The target is a carrier domain-containing protein from Alphaproteobacteria.

Target sequence: MVGDGIDVETAVRGVLGDVLGLGDARTAALEPGTPLFGAMPELDSMAVAGLLTELEDRLGIIIDDDEVDGELLESFGALVAFAKAKVAKAA

Starting antibody Fv, numbered sequentially along its heavy (H:) and light (L:) chains: VH: QVQLVQSGAEVKKPGASVKVSCKAFGYTFTDHAMHWVRQAPGQGLEWVGWINPGRGRTRYAQKFQGRVTMTRDTSISTAYMELSRLRSDDTAVYYCARGDGPYPLGPLDYWGQGTMVTVSS VL: DIQMTQSPSSVSASVGDRVTIACQASQSISSLLNWYQQRPGKAPQLLIYKASTLQSGVPSRFSGSGSGTDFTLTINSLQPEDFATYYCQQAYSTPYTFGGGTKLEIK

Structure prediction before any mutation:
Amino acid sequence: MVGDGIDVETAVRGVLGDVLGLGDARTAALEPGTPLFGAMPELDSMAVAGLLTELEDRLGIIIDDDEVDGELLESFGALVAFAKAKVAKAA
Amino acid sequence: QVQLVQSGAEVKKPGASVKVSCKAFGYTFTDHAMHWVRQAPGQGLEWVGWINPGRGRTRYAQKFQGRVTMTRDTSISTAYMELSRLRSDDTAVYYCARGDGPYPLGPLDYWGQGTMVTVSS
Amino acid sequence: DIQMTQSPSSVSASVGDRVTIACQASQSISSLLNWYQQRPGKAPQLLIYKASTLQSGVPSRFSGSGSGTDFTLTINSLQPEDFATYYCQQAYSTPYTFGGGTKLEIK
Repeated sequence: MVGDGIDVETAVRGVLGDVLGLGDARTAALEPGTPLFGAMPELDSMAVAGLLTELEDRLGIIIDDDEVDGELLESFGALVAFAKAKVAKAA
Repeated sequence: QVQLVQSGAEVKKPGASVKVSCKAFGYTFTDHAMHWVRQAPGQGLEWVGWINPGRGRTRYAQKFQGRVTMTRDTSISTAYMELSRLRSDDTAVYYCARGDGPYPLGPLDYWGQGTMVTVSS
Repeated sequence: DIQMTQSPSSVSASVGDRVTIACQASQSISSLLNWYQQRPGKAPQLLIYKASTLQSGVPSRFSGSGSGTDFTLTINSLQPEDFATYYCQQAYSTPYTFGGGTKLEIK
């Protein structure tokens, strides 16, 4: 389980930085309230697909199509909370 | 160019079923969610549900749960909506509409021409 | 379900006028609001998505704003072809509900 030795928030931050090409400064600046889908031009519909695939790979989780909505992708904090819940269930 | 072409108008009696088709042109069918939206005469738009054409996964508005089935045939790039146990208040124009990606998050960027379904005794 | 309240239900205006249409969500939907135009006898057409982004090919006289619960569509310098019904739609969670519509009549 990738999450056993790594903080889930750190993993999610890294995935966002990598998939969206944010660079080190913007990646480090992500806060729980940072808005994502709808607010970030880099996070378009195709980027969402890449983001979720990379999260599944790095965290060893499965994300179902019907779990993906605006609430999940509203903010960095929302995405981290979702990922933590999925990792906890996989354990 | 993207185009959605729907099957022709239907007249049905109460209690019957109707199956509306929506053939997609000009894009990779499985890369975009397909939504169904209806509009009763003189009324607004009502979301019915969506299907992921690649995986066949569906989600329906609660009021249609148990009466609607959305399917697709990827070999002919066609989505279907079947509504059963029809009643007079199901009379509406039924639209298929494409999402801008595989998840239902984005806008409905292209619409079919609509299929009038009339339910009368 | 998230209710979308649209106002006014109808408006009558002259060519060249500025028209503003409001849409309110029963809970925050972030910026995940779409606007559609429906001309009589036609299918809806996407105008604006993510509250403020114009769809390709939409004239710049259309603009959208808002986030959270309160959103507006503005049409500057109204043209005869803008005679239509306008709908907002939330794209935050299922069911992806629409507002009741605003019918714009050109005097």

Every structure and outcome here comes from a computer prediction, with nothing measured in a lab.

## Design 1

What does H:p.Leu105Ile do in CDR-H3? It is predicted to be beneficial and becomes the baseline. Isoleucine keeps leucine's contacts with target Phe37, Val68 and Asp69 (target residues carry no prefix), and trades Leu73 for Val48. Elsewhere, H:Pro102 gains Ala49 and L:Leu32 loses Gly70. Branching closer to the backbone may suit this largely hydrophobic patch.

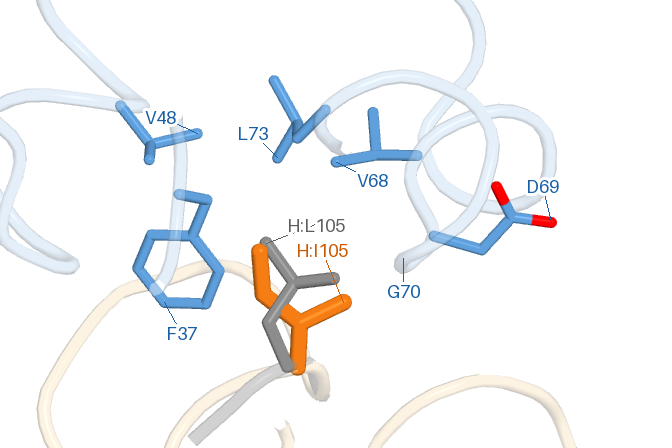
H:p.Leu105Ile is shown with the old side chain in gray, the new one in orange, and target residues including Phe37, Val48, Val68 and Leu73 in blue. In every panel, a dashed line is a polar contact in that particular model; a bond that most other predictions lack is treated as absent in the text.

## Design 2

How do H:p.Tyr103Ile, H:p.Ile105Trp and L:p.Leu32Lys fare together? They come out far behind in the prediction, with no reliable binding pose. In the baseline, H:Tyr103 of CDR-H3 covers Val48, Ala49, Leu52 and Val68, while H:Ile105 and L:Leu32 both meet Phe37. All three substitutions could disturb hydrophobic packing, and this design cannot separate them.

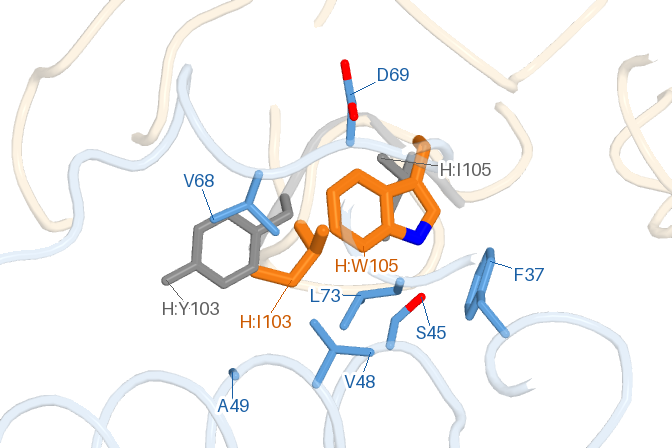
H:p.Ile105Trp and H:p.Tyr103Ile appear with target residues including Phe37, Val48, Ala49 and Val68.

## Design 3

What follows from combining H:p.Pro102Leu, H:p.Tyr103Ala and L:p.Tyr92His? Predicted affinity decreases sharply, and the antibody cannot be placed with confidence. The substitutions remove the proline against Ala49, the ring covering Val48 and Leu52, and the CDR-L3 tyrosine that hydrogen-bonds to Glu74. Any of these losses could contribute.

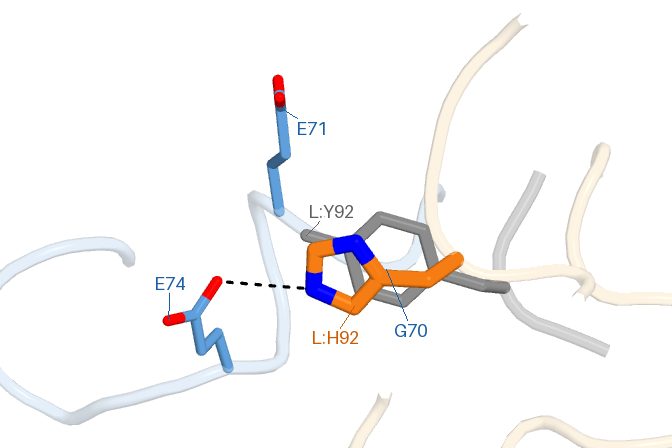
L:p.Tyr92His is drawn with target Gly70, Glu71 and Glu74.

## Design 4

What happens with H:p.Pro102Gly alone? It is predicted to be strongly deleterious. The proline rests against Ala49, whereas the glycine variant has no dependable pose. Glycine removes that packing surface and frees the backbone, so CDR-H3 may hold its shape less well.

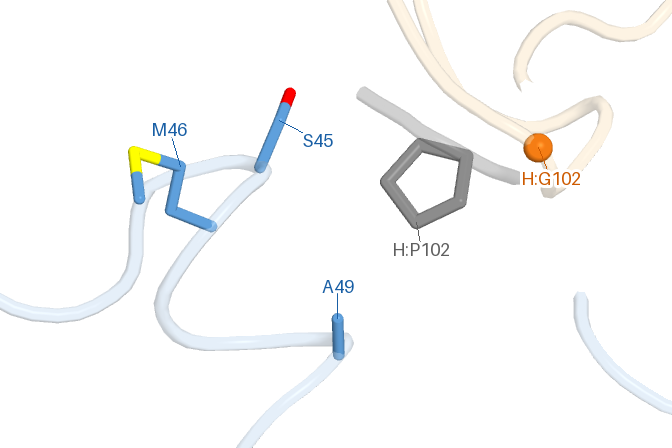
Target Ser45, Met46 and Ala49 accompany H:p.Pro102Gly.

## Design 5

How does L:p.Leu32Lys behave by itself in CDR-L1? It falls far behind the baseline in the prediction. Leucine lies against Phe37, and although the new contacts are uncertain, a charged side chain is probably a poor partner for that ring. This substitution could have been enough to set back design 2.

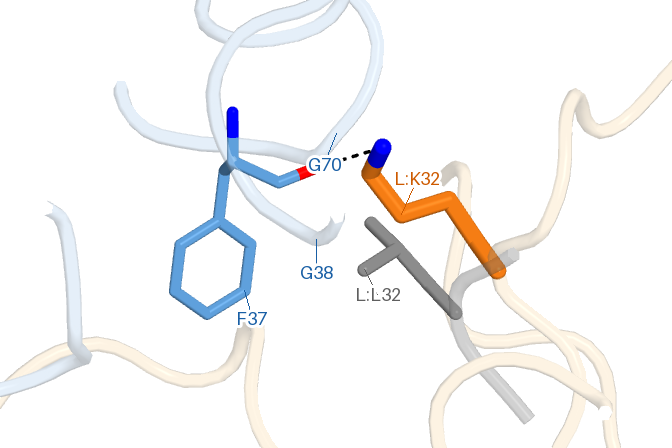
L:p.Leu32Lys is shown beside target Phe37, Gly38 and Gly70.

## Design 6

What is the effect of H:p.Ile105His? Predicted affinity decreases greatly, and no convincing complex emerges. Isoleucine sits among Phe37, Val48, Val68 and Asp69. Since leucine also fits here, the site seems to prefer an aliphatic side chain to a flat, polar ring.

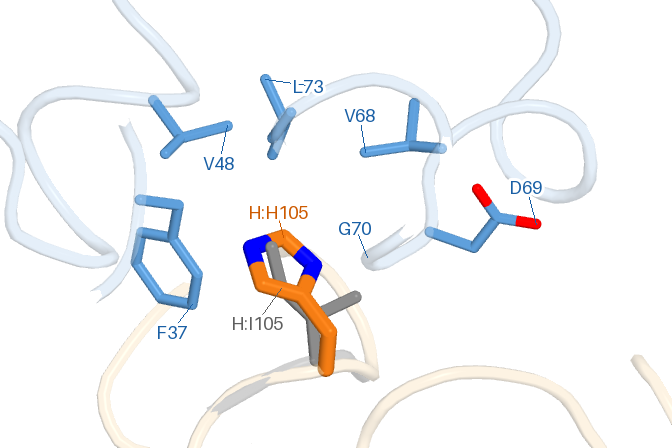
H:p.Ile105His appears among target residues including Phe37, Val48, Val68 and Asp69.

## Design 7

Does H:p.Asp31Glu in CDR-H1 change anything? It is predicted to be neutral, and the baseline keeps aspartate. Both side chains only graze Met46, so lengthening the acid at this edge of the interface appears to matter little.

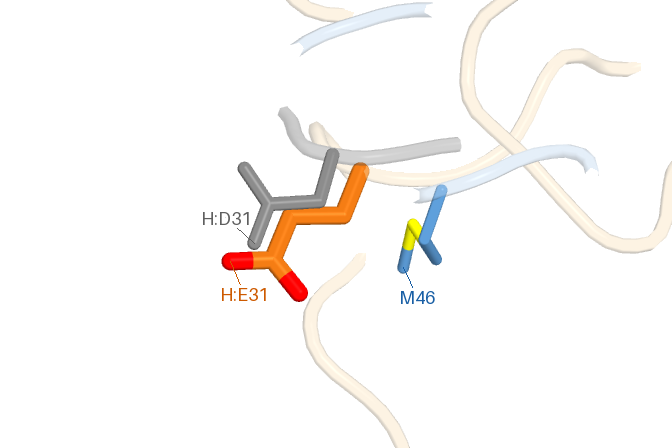
H:p.Asp31Glu is drawn with target Met46.

## Design 8

What does reversing a CDR-H3 charge with H:p.Asp100Arg do? The design comes out behind in the prediction. Aspartate's hydrogen bond to Ser45 gives way to one from the arginine backbone. H:His32 gains contact with Met46, but L:Lys50 loses Phe37. The added bulk or positive charge may unsettle nearby packing.

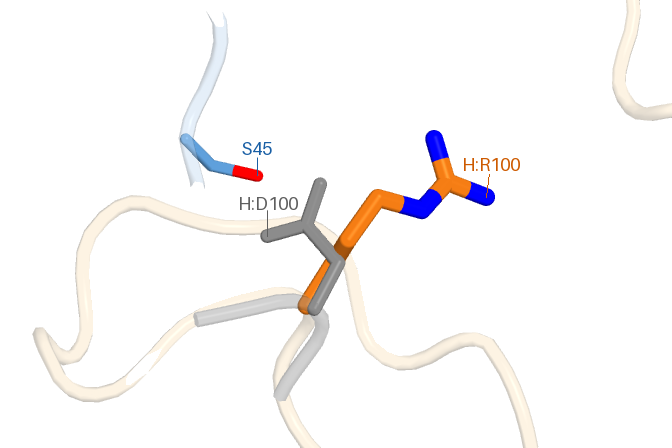
H:p.Asp100Arg is shown next to target Ser45.

## Design 9

How does the interface respond to L:p.Tyr92Asp? The substitution is predicted to be highly deleterious, leaving the pose unresolved. The tyrosine makes a backbone-to-backbone hydrogen bond with Gly70, lies along Gly70 and Glu71, and hydrogen-bonds to Glu74. Aspartate offers less surface and is probably repelled by the two glutamates.

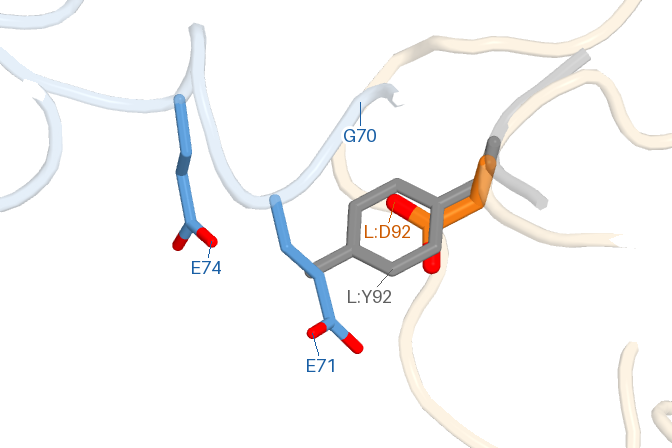
Target Gly70, Glu71 and Glu74 are drawn around L:p.Tyr92Asp.

## Design 10

What if H:p.Asp100Gly removes a side chain altogether? Predicted affinity is about unchanged, and the baseline stays. The hydrogen bond to Ser45 disappears, and glycine only brushes Ser45 and Met46. H:Tyr103 gains Asp65, H:Ile105 gains Leu73, and L:Lys50 exchanges its Gly38 contact for a hydrogen bond to the Phe37 backbone. These adjustments may offset the lost bond.

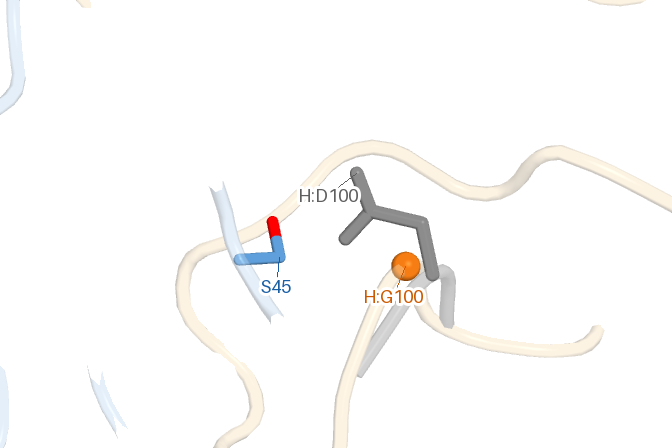
H:p.Asp100Gly appears with target Ser45.

## Design 11

Where do H:p.Pro102Gly, H:p.Ile105Leu and L:p.Ser93Gly lead together? They come out far behind in the prediction, without a trustworthy pose. Losing the proline was already very costly in design 4, and the leucine undoes design 1. L:Ser93 has no consistent target contact in the baseline, and the effect of replacing it is not isolated here.

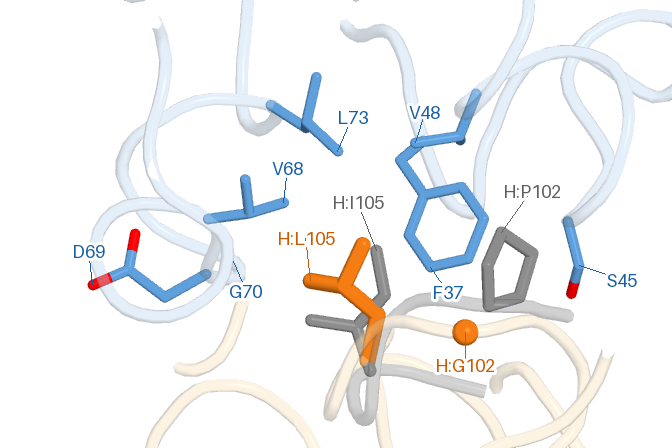
H:p.Ile105Leu and H:p.Pro102Gly are shown with target residues including Phe37, Ser45, Val48 and Val68.

## Design 12

How does H:p.Asp100Leu compare with the baseline? Predicted affinity decreases steeply, and the new contacts cannot be assigned. Leucine's side chain cannot hydrogen-bond to Ser45, but glycine gave up that bond without penalty. A likelier reason is that this polar spot accommodates bulk poorly, with flexible arginine adapting better than branched, hydrophobic leucine.

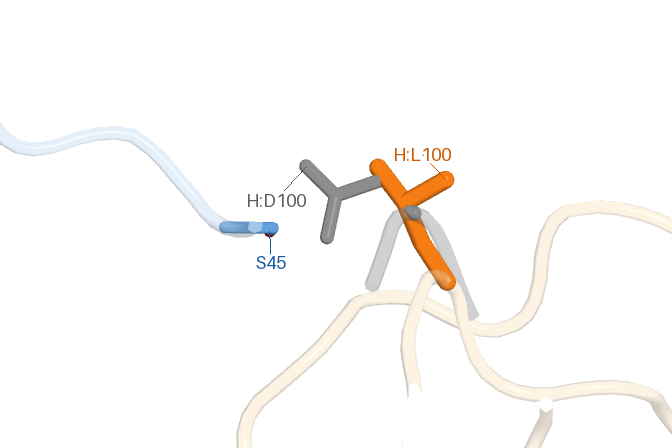
H:p.Asp100Leu is drawn beside target Ser45.

## Design 13

What do H:p.Asp31Val, H:p.Ile105Trp and H:p.Gly106Leu do as a group? They are predicted to be severely deleterious, and no clear pose results. In the baseline, H:Asp31 skims Met46 and H:Gly106 skims Ser45, while H:Ile105 nestles against Phe37 and Val48. Two enlarged neighbors may crowd CDR-H3, although none of the three substitutions is tested alone.

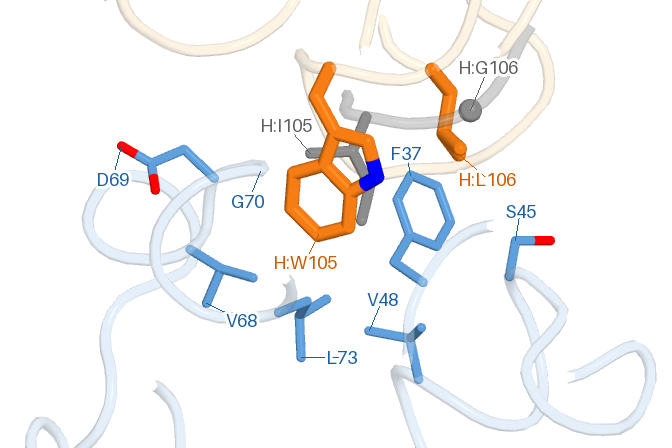
H:p.Ile105Trp and H:p.Gly106Leu appear with target residues including Phe37, Ser45, Val48 and Leu73.

## Design 14

What comes of H:p.Gly101Leu in CDR-H3? It lands far behind in the prediction, so design 1 remains the baseline. Glycine lightly touches Ser45 and Met46, while the leucine variant cannot be reliably positioned. There may be too little room for it, or the loop may need a backbone shape that favors glycine.

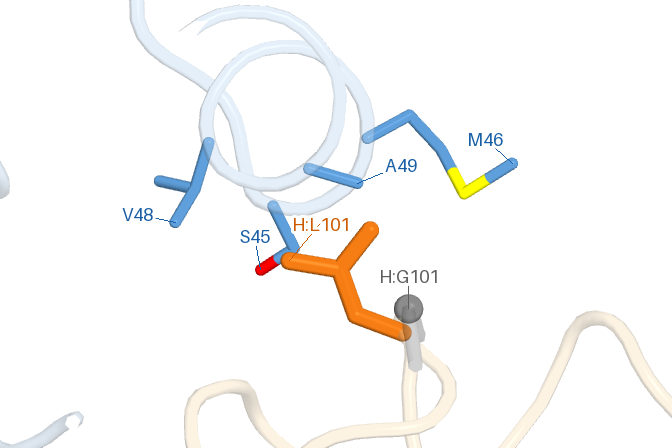
H:p.Gly101Leu is overlaid on the baseline pose with target Ser45, Met46, Val48 and Ala49.

## Design 15

How do H:p.Gly54Leu, L:p.Ser31Asn and L:p.Tyr96Trp fare in combination? Predicted affinity increases greatly, and all three enter the baseline. In CDR-L1, where serine had no consistent contact, L:Asn31 rests against Gly38 and hydrogen-bonds to its backbone. Position H:54 in CDR-H2 and position L:96 in CDR-L3 make no lasting target contact before or after.

Elsewhere, H:His32 meets Met46, H:Asn52 settles against Asp65, and H:Arg59 hydrogen-bonds to the Asp66 backbone, while H:Pro102 loses Ala49 and H:Ile105 loses Val68. Asparagine's longer reach is a plausible contributor, but the other two substitutions could act indirectly, so the credit belongs to the set.

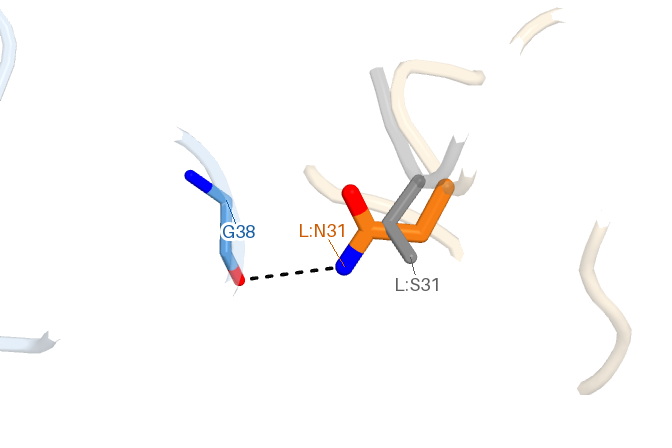
L:p.Ser31Asn is shown with target Gly38.

## Design 16

What happens on adding H:p.Arg55Lys, H:p.Gly101Thr and L:p.Ser93Val? The combination is predicted to be deleterious and is not kept. H:Arg55 in CDR-H2 forms a salt bridge with Asp65, which lysine scarcely reaches. Threonine presses against Ser45 where glycine only grazed it, and valine, like serine, makes only glancing contact near Asp69.

H:Trp50 gains Asp66, and H:Arg57 gains contact with Asp64 and a salt bridge to Asp65. Meanwhile, H:His32 and H:Pro102 lose Met46, and H:Ile105 loses Leu73. The losses may outweigh the gains, but no single substitution can be blamed.

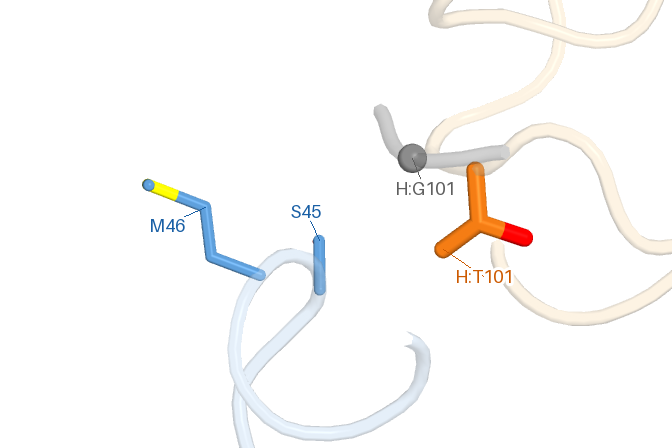
H:p.Gly101Thr is drawn with target Ser45 and Met46.

## Design 17

What does L:p.Ser93Leu do in CDR-L3? It comes out ahead in the prediction and joins the baseline. Serine hardly reaches Asp69, whereas leucine lies against it. The longer side chain probably adds packing surface at the edge of the interface.

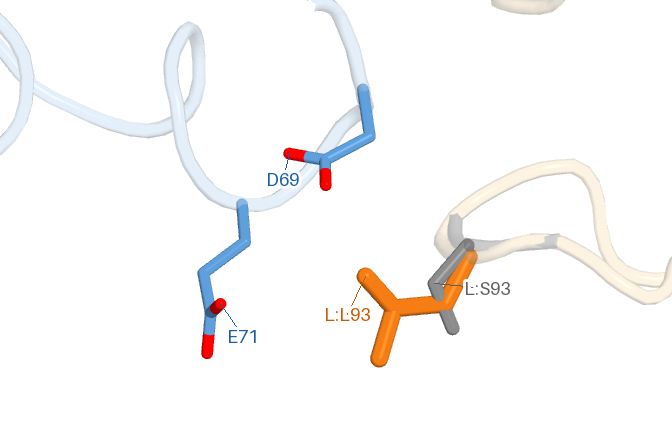
L:p.Ser93Leu appears beside target Asp69 and Glu71.

## What the predictions favor

Design 17 is the best overall, with predicted affinity far above that of the starting antibody. It carries H:p.Gly54Leu, H:p.Leu105Ile, L:p.Ser31Asn, L:p.Ser93Leu and L:p.Tyr96Trp.

Final sequence: VH: QVQLVQSGAEVKKPGASVKVSCKAFGYTFTDHAMHWVRQAPGQGLEWVGWINPLRGRTRYAQKFQGRVTMTRDTSISTAYMELSRLRSDDTAVYYCARGDGPYPIGPLDYWGQGTMVTVSS VL: DIQMTQSPSSVSASVGDRVTIACQASQSISNLLNWYQQRPGKAPQLLIYKASTLQSGVPSRFSGSGSGTDFTLTINSLQPEDFATYYCQQAYLTPWTFGGGTKLEIK

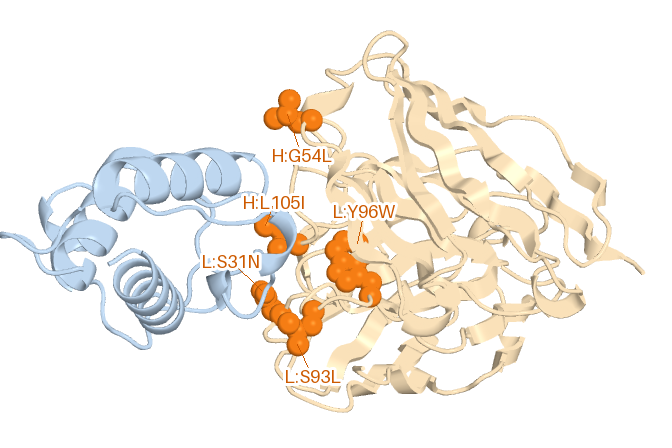
The whole final complex shows the target in pale blue and the binder in pale orange, with side chains that differ from the start as orange spheres.

The predictions favor a closely fitted hydrophobic center. H:Ile105 meets target Phe37, Val48 and Leu73, L:Leu32 also covers Phe37, and H:Tyr103, never substituted alone, spans Val48, Ala49, Leu52 and Val68. The supporting loop does best with H:Gly101, H:Pro102 and either aspartate or glycine at H:100.

Around this center, the favored designs offer polar partners to the target's acids and exposed backbone. H:Asn52 and H:Arg55 engage Asp65, H:Arg57 pairs with Asp64, L:Tyr92 bonds to Gly70 and Glu74, and L:Asn31 bonds to Gly38. The evidence for L:Asn31 comes only in company with H:Leu54 and L:Trp96, whereas L:Leu93, against Asp69, helps as a single substitution.

The predictions argue against bulky side chains at H:100 or H:101, glycine at H:102, a polar ring at H:105, a positive charge at L:32 and an acid at L:92.